# Minibinder design against Leishmania amazonensis DHFR

This site asks a binder to cover aromatic and aliphatic side chains while accommodating the charged ones around them, many of them basic. The target is the DHFR domain of bifunctional dihydrofolate reductase-thymidylate synthase from Leishmania amazonensis, and the binder is an 84-residue minibinder. All structures are computer models, and all binding effects are predicted from them rather than measured.

Target sequence: AFSIVVALDKQHGIGDGESIPWRVPEDMAFFKDQTTLLRNKKPPTDKKRNAVVMGRKTWESVPVKFRPLKGRLNVVLSSKATVEELLAPLPEEKRAAAAQDIVVVNGGLAAAVRLLARPPYCSSIETAYCVGGAQVYADAMLSPCVEKLQEVYLTRIHTTAPACTRFFPFPPENAATAWDLASSQGRRKSAVDGLEFEICKYVP

Starting binder: GKTIRPKYSPLHPPYVDIDYDNGDNVLVLVNDEDDDDPDKPFTLQYKSSKGESFEIPLSDDEARDTLKKFGVPDADIEDIIRDR

Predicted structure:
Amino acid sequence: AFSIVVALDKQHGIGDGESIPWRVPEDMAFFKDQTTLLRNKKPPTDKKRNAVVMGRKTWESVPVKFRPLKGRLNVVLSSKATVEELLAPLPEEKRAAAAQDIVVVNGGLAAAVRLLARPPYCSSIETAYCVGGAQVYADAMLSPCVEKLQEVYLTRIHTTAPACTRFFPFPPENAATAWDLASSQGRRKSAVDGLEFEICKYVP
Amino acid sequence: GKTIRPKYSPLHPPYVDIDYDNGDNVLVLVNDEDDDDPDKPFTLQYKSSKGESFEIPLSDDEARDTLKKFGVPDADIEDIIRDR
């Protein structure tokens, strides 16, 4: 099984491919915490971690200084790239350690979900989060991957951001399968600019 | 000229990317927590079009002043400084 974490505006925009056009630090913190922190608080679970699953363009959008995303296994979907190629921009002395935190998967999201369900990942990865981009989100919401999708953490940004050129294609209200709103943190305002947002969780 | 691009993403701390028309580039980024110099938590990375590069460690105040001198809007500066 896997989950989605995404934020989208009123027109379902998720960004421009390089950056998001809104400033909601509360949602940035939510994303980091949700994808990093383990749900099982019982000792001894300190060797488990979560995975983040992303397309190659999403990996490349992260500055080299921040690759791989800390505290999580970074699963990069690519039919052509190797780990060596993806880590080549990093300083040579950091590559061996970084290699412990990345895997490259050929065969798209479905292959990544199968990989994470098998040894060694099934015993070391608690939750896999799909974190974009738009094509990976589309695959996640459609057969066959949607059959393994257990949760959508979806932040609604209550604005229309005209700069968005990438969109979340099948939000719960437009999805082929039924989704129930399981929880909402309620309507909140960004500390930076007062922009309203709502962090929601949907389940099948 | 130059193009100032504040960058926001849930995948990384906010940072500023500045591209000059001549191909020079400047990034201003918060340091990795493992690089733990509490007095200088930011880095300015410069890369010239001719392959020269260097880094300058910056304090909170130095980063704020530097970003202001580059012309970065105050709101973006505060996002970058306060999100560390």

Each mutant is built on and compared with the current lead, initially the starting binder. Residues belong to the binder unless marked as the target's.

1. As for P10T, H12L, Y15V and S49A together, the binder is predicted to end up binding far worse. In the lead, loop residue P10 rests on target F31, H12 lies against target V62, P63 and F66, and Y15 in strand 2 meets target P63. S49 has no steady contact. The mutant cannot be placed reliably on the target, so its contacts offer no explanation.

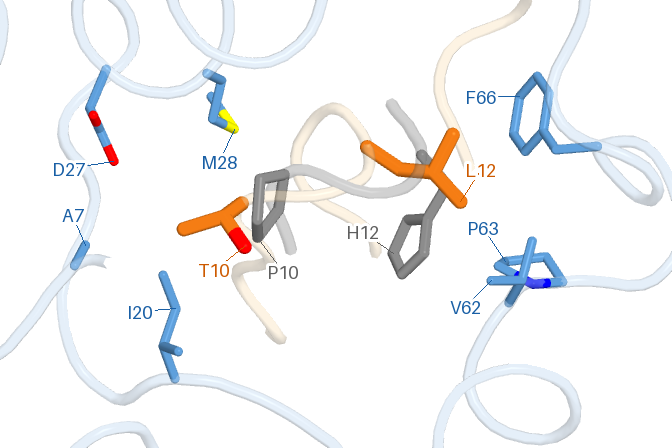
H12L and P10T, with old side chains gray, new ones orange, and target residues including M28, V62, P63 and F66 blue. The close-ups each come from a single predicted structure, whose polar contacts are dashed; the text goes by what most predictions agree on, which may be fewer bonds.

2. Next come T3K, L29F, N31D and P41D, predicted to bind far more loosely than the current lead. In strand 3, F29 adds target F66 to leucine's contact with target K65, while position 31 still only grazes that lysine. Positions 3 and 41 stay off the interface. H12 loses target V62, and the salt bridges from D34 to target K70 and D76 to target R23 break. These losses may outweigh the gains, but no swap can be singled out.

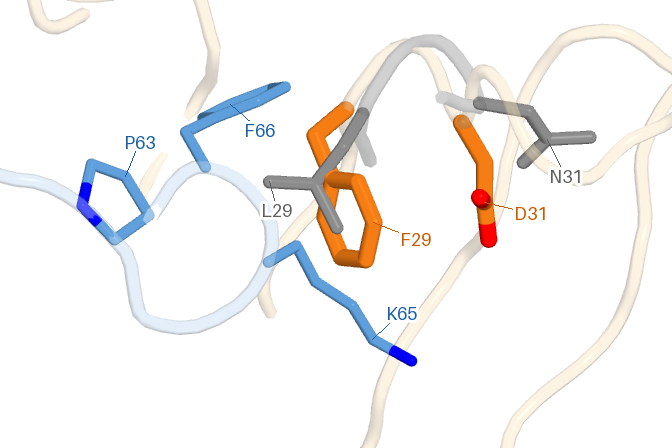
L29F and N31D with target P63, K65 and F66.

3. The L29A swap compromises predicted affinity for the target. Alanine keeps target K65 and also meets target F66, so the local contacts do not explain the drop. The cost may lie elsewhere, as H12 slips off target V62 and D79 loses its salt bridge to target R23.

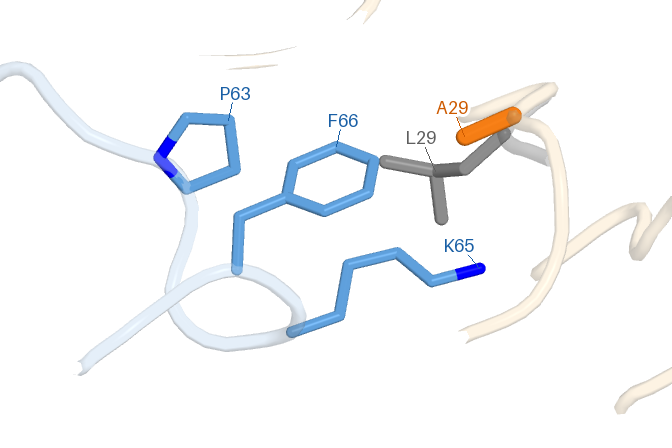
L29A with target P63, K65 and F66.

4. The D83M mutant, modelled in complex with the target, is seemingly a slightly stronger binder. Aspartate at this helix 2 position has no steady partner, whereas methionine reaches target R23, M28 and V192. A flexible nonpolar chain plausibly suits these two hydrophobic residues and the arginine's aliphatic stem. Y8 also gains a hydrogen bond to target R23, although strand 3 gives up some packing. D83M is carried forward.

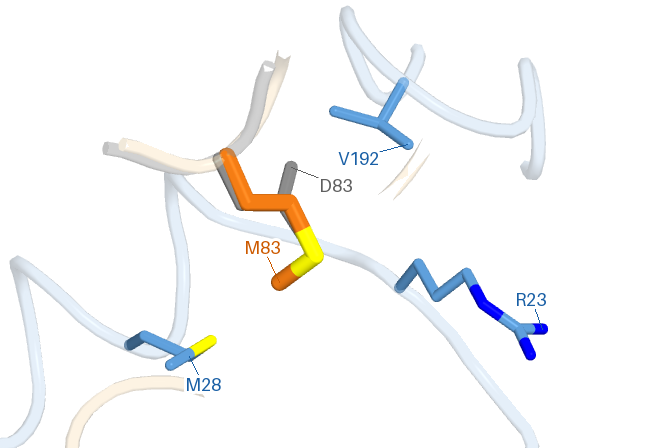
D83M with target R23, M28 and V192, the old binder laid onto the new pose.

5. With P6S, predicted binding comes out about equal to the current lead. Proline and serine alike only brush target S19 from strand 1, which suggests that the interface depends little on this side chain. The lead keeps P6.

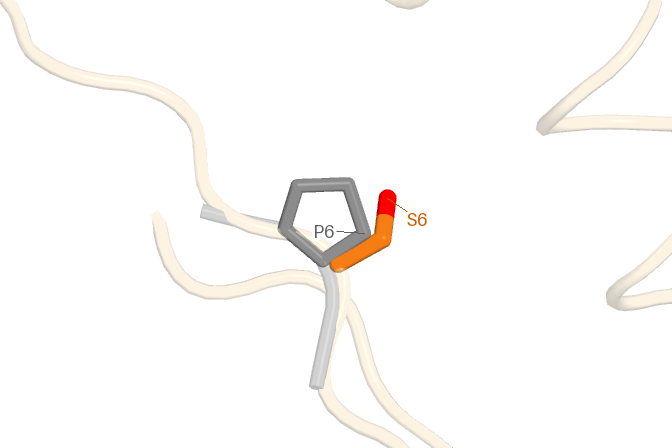
P6S, with no target residue close enough to be drawn.

6. As for Y8E, H12L, Y15L and D79T, the binder ends up binding far worse in the prediction. In the lead, the Y8 backbone hydrogen-bonds to target S19 and I20, H12 and Y15 share target P63, and D79 pairs with target R23. No dependable complex emerges for the mutant. Removing three rings and a salt bridge may strip too much from the interface, though the individual costs are unknown.

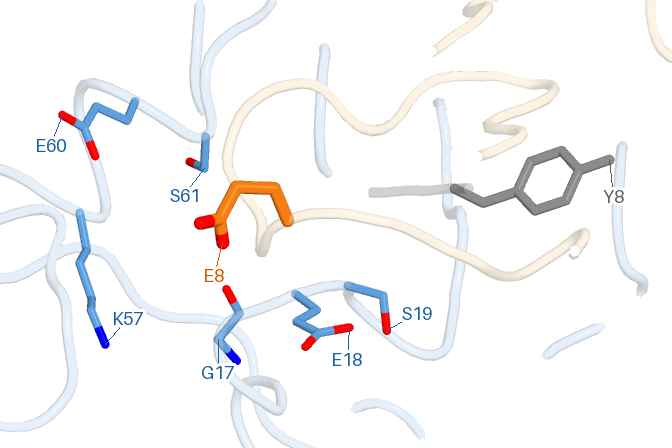
Y8E with target E18, S19, K57 and E60, the old binder laid onto the new pose.

7. Next come P10T, Y15K, I80F and M83N, expected to bind far more loosely than the current lead. The swaps put polar groups where the lead touches target F31, P63 and the patch around target M28 and V192. They also enlarge I80, which has no steady target contact. A mismatch with those nonpolar surfaces is plausible, but the mutant's placement is too uncertain to confirm it.

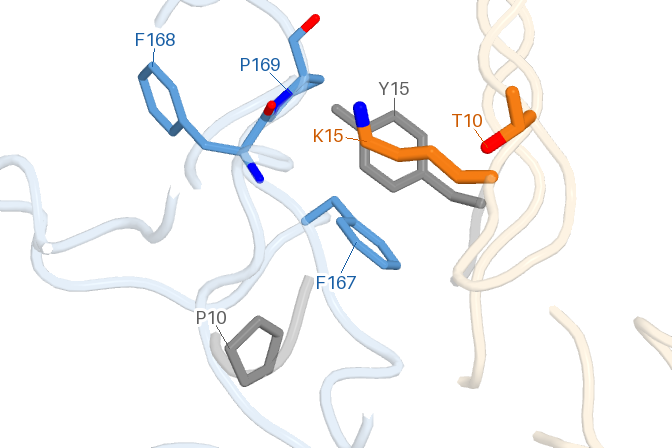
Y15K and P10T with target F167, F168 and P169, the old binder laid onto the new pose.

8. The H12E swap compromises computed affinity. Histidine in this loop spans target V62, P63 and F66, while glutamate retains only the latter two. A carboxylate is probably a poor substitute for a flat ring here, since it is costly to desolvate and these partners offer no countercharge. H12 stays.

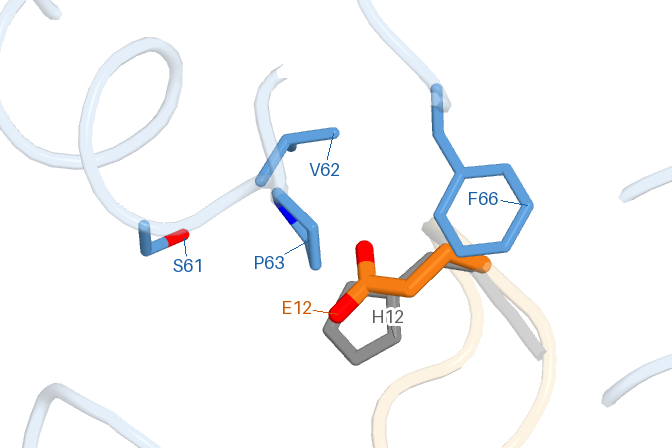
H12E with target S61, V62, P63 and F66.

9. The P10V mutant, modelled on the target, is seemingly no different as a binder. Valine keeps target F31 and adds target D27 and M28. Meanwhile, M83 loses target M28, H12 loses target V62, and Y8 loses its hydrogen bond to target R23. Gains and losses may cancel, and the swap is not kept.

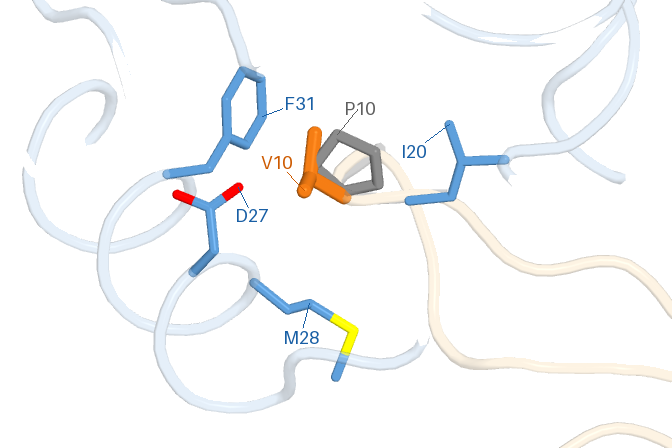
P10V with target I20, D27, M28 and F31.

10. With Y15V, predicted binding comes out stronger than for the current lead. Tyrosine leans on target P63, whereas valine only skims target P63 and F66, so direct contact does not explain the gain. A small, beta-branched residue may suit strand 2 or let its neighbours settle: L29 now meets target K65, and D32 meets target F66. Y15V is carried forward, although it was part of mutant 1, a reminder that a combination can conceal a useful swap.

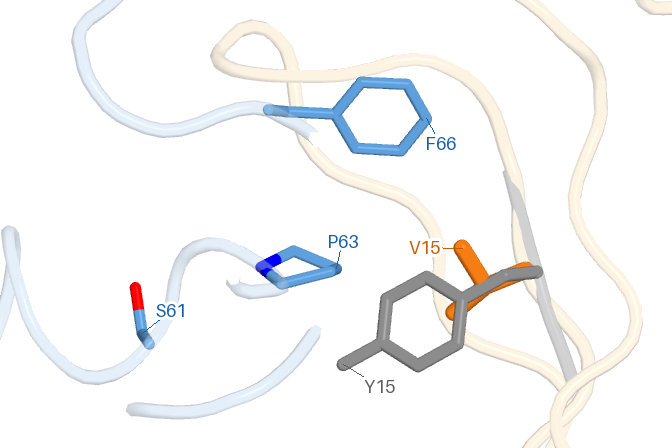
Y15V with target S61, P63 and F66.

11. As for H12T, the binder is predicted to end up binding worse. Threonine holds on to target F66 but loses target V62 and P63, and neighbouring L11 also leaves target V62. Since neutral threonine and charged glutamate both fall short, histidine's shape and reach probably matter.

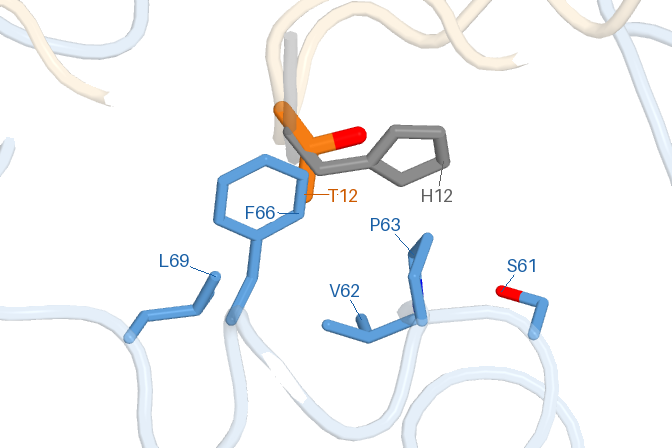
H12T with target V62, P63, F66 and L69.

12. Next come P10T, H12T, D17E and S53E, probably looser than the current lead according to the model. T10 preserves proline's contact with target F31, and strand positions 17 and 53 remain off the interface. Position 12 loses target V62, while L11 loses target V62 and V131. H12T is the likeliest cause, given its effect alone.

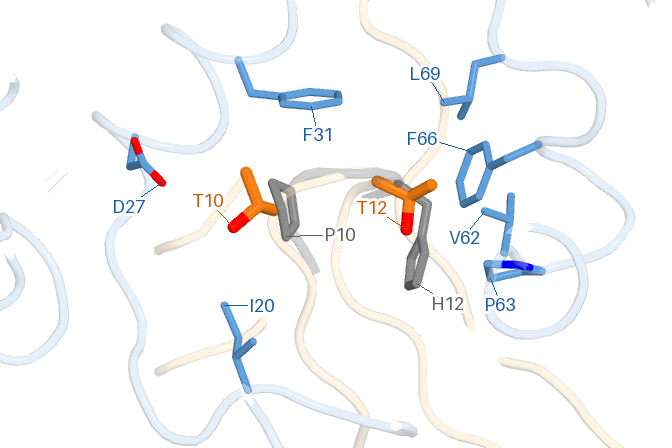
H12T and P10T with target F31, V62, P63 and F66.

13. The D79Y swap leaves predicted affinity about unchanged. Tyrosine in helix 2 gives up the salt bridge to target R23, but still lies against target R23 and V192 and adds target P25. D76 now pairs with the arginine, which may help compensate. The lead keeps D79.

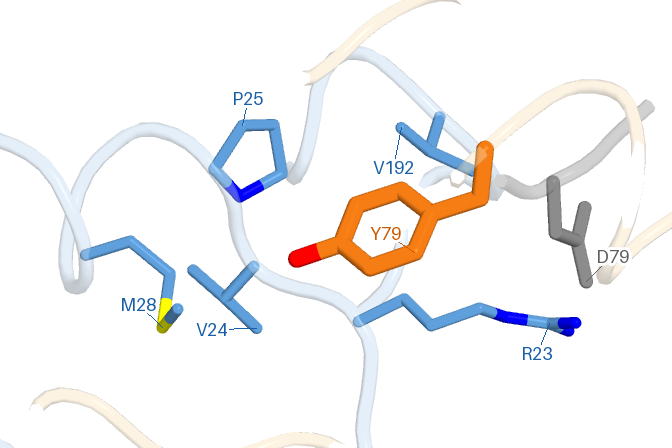
D79Y with target R23, P25 and V192.

14. The mutant combining P10T, H12T, A75K and I80L, modelled in complex, is seemingly a weaker binder. Neither helix 2 position has a steady target contact before or after, and T10 still meets target F31. As in mutant 12, positions 11 and 12 both lose target V62, and L11 leaves target V131. This fits a cost from H12T without clearing the other swaps.

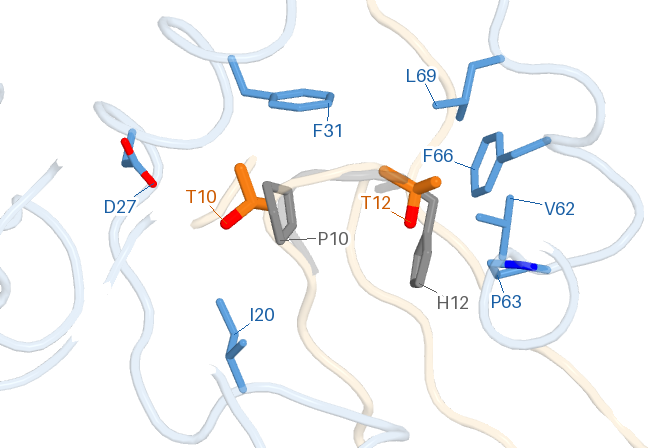
H12T and P10T shown with target F31, V62, P63, F66 and L69.

15. With M83L, computed binding comes out about equal to the current lead. Leucine retains target R23, P25 and V192 but no longer reaches target M28. Either nonpolar chain appears to cover enough of this patch. M83 stays.

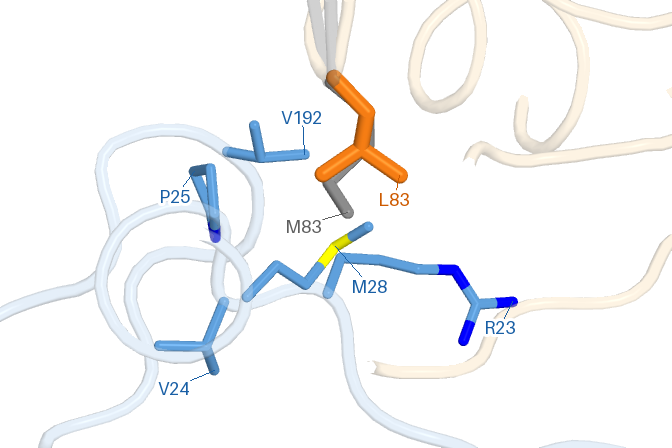
M83L with target R23, P25, M28 and V192.

16. As for P10T, L29A, S53E and T66S, the binder is predicted to end up binding slightly better. T10 keeps target F31, A29 keeps target K65 and F66, and positions 53 and 66 have no steady target partner. Elsewhere, P14 gains target M28, T43 settles against target K65, and D32 forms a salt bridge with target K32, although E55 loses one with target K65. A small repositioning may explain the gain, but no swap can take the credit, and L29A alone is unfavorable in the starting binder. All four are carried forward.

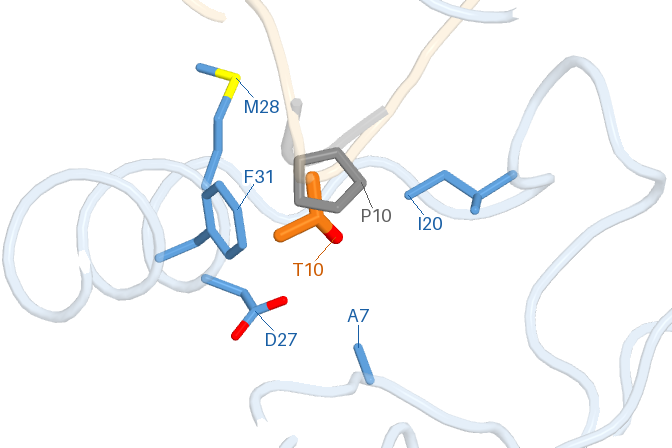
P10T with target A7, I20, D27, M28 and F31.

17. Next come Y8N, T10H, V30M and T43E, predicted to bind far more loosely than the current lead. N8 keeps the backbone hydrogen bonds to target S19 and I20, H10 touches target V6 as well as F31, and M30 makes only glancing contacts. E43 trades a hydrogen bond to target K65 for a salt bridge. These contacts do not explain so large a drop. More distant losses may contribute, as D32 parts from target K32, R82 loses its hydrogen bond to target A191, and M83 leaves target V192.

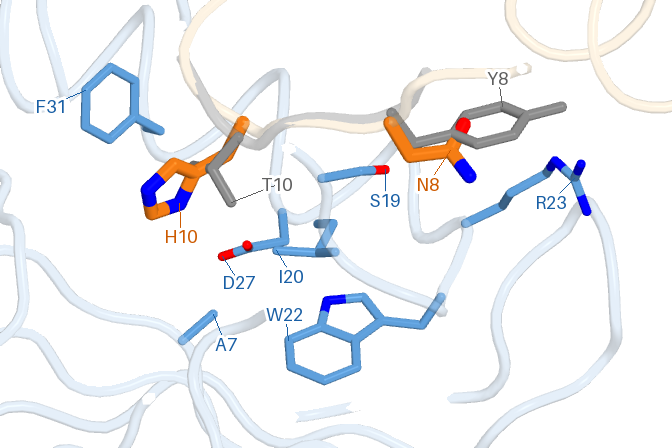
Y8N and T10H with target S19, I20, R23 and F31.

The best design is mutant 16, which carries P10T, Y15V, L29A, S53E, T66S and D83M. It is predicted to bind far better than the start, with a confidently modelled interface.

Final binder: GKTIRPKYSTLHPPVVDIDYDNGDNVLVAVNDEDDDDPDKPFTLQYKSSKGEEFEIPLSDDEARDSLKKFGVPDADIEDIIRMR

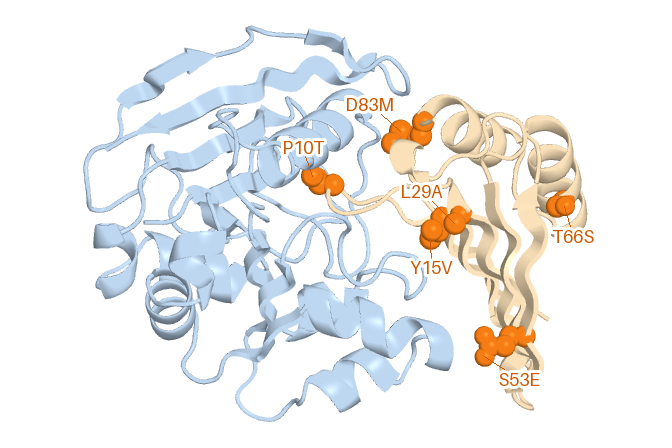
The final complex, with the target pale blue, the binder pale orange, and side chains that differ from the start as orange spheres.

The predictions favor an interface built around binder positions 7 to 15. K7 pairs with target E18, the Y8 backbone bonds to target S19 and I20, and positions 10 and 11 cover target F31. Proline, valine and threonine all appear workable at 10. Histidine is favored at 12, where it spans target V62, P63 and F66, and compact valine is preferred to tyrosine at 15.

In helix 2, the models favor methionine or leucine at 83 against target R23, P25 and V192, and accept aspartate or tyrosine at 79. Loop aspartates 32, 34 and 35 complement target K32 and K70, though their contribution is untested. The predictions argue against glutamate or threonine at 12 and, mildly, aspartate at 83. Replacing Y8 also looks risky, but that evidence comes only from combined swaps.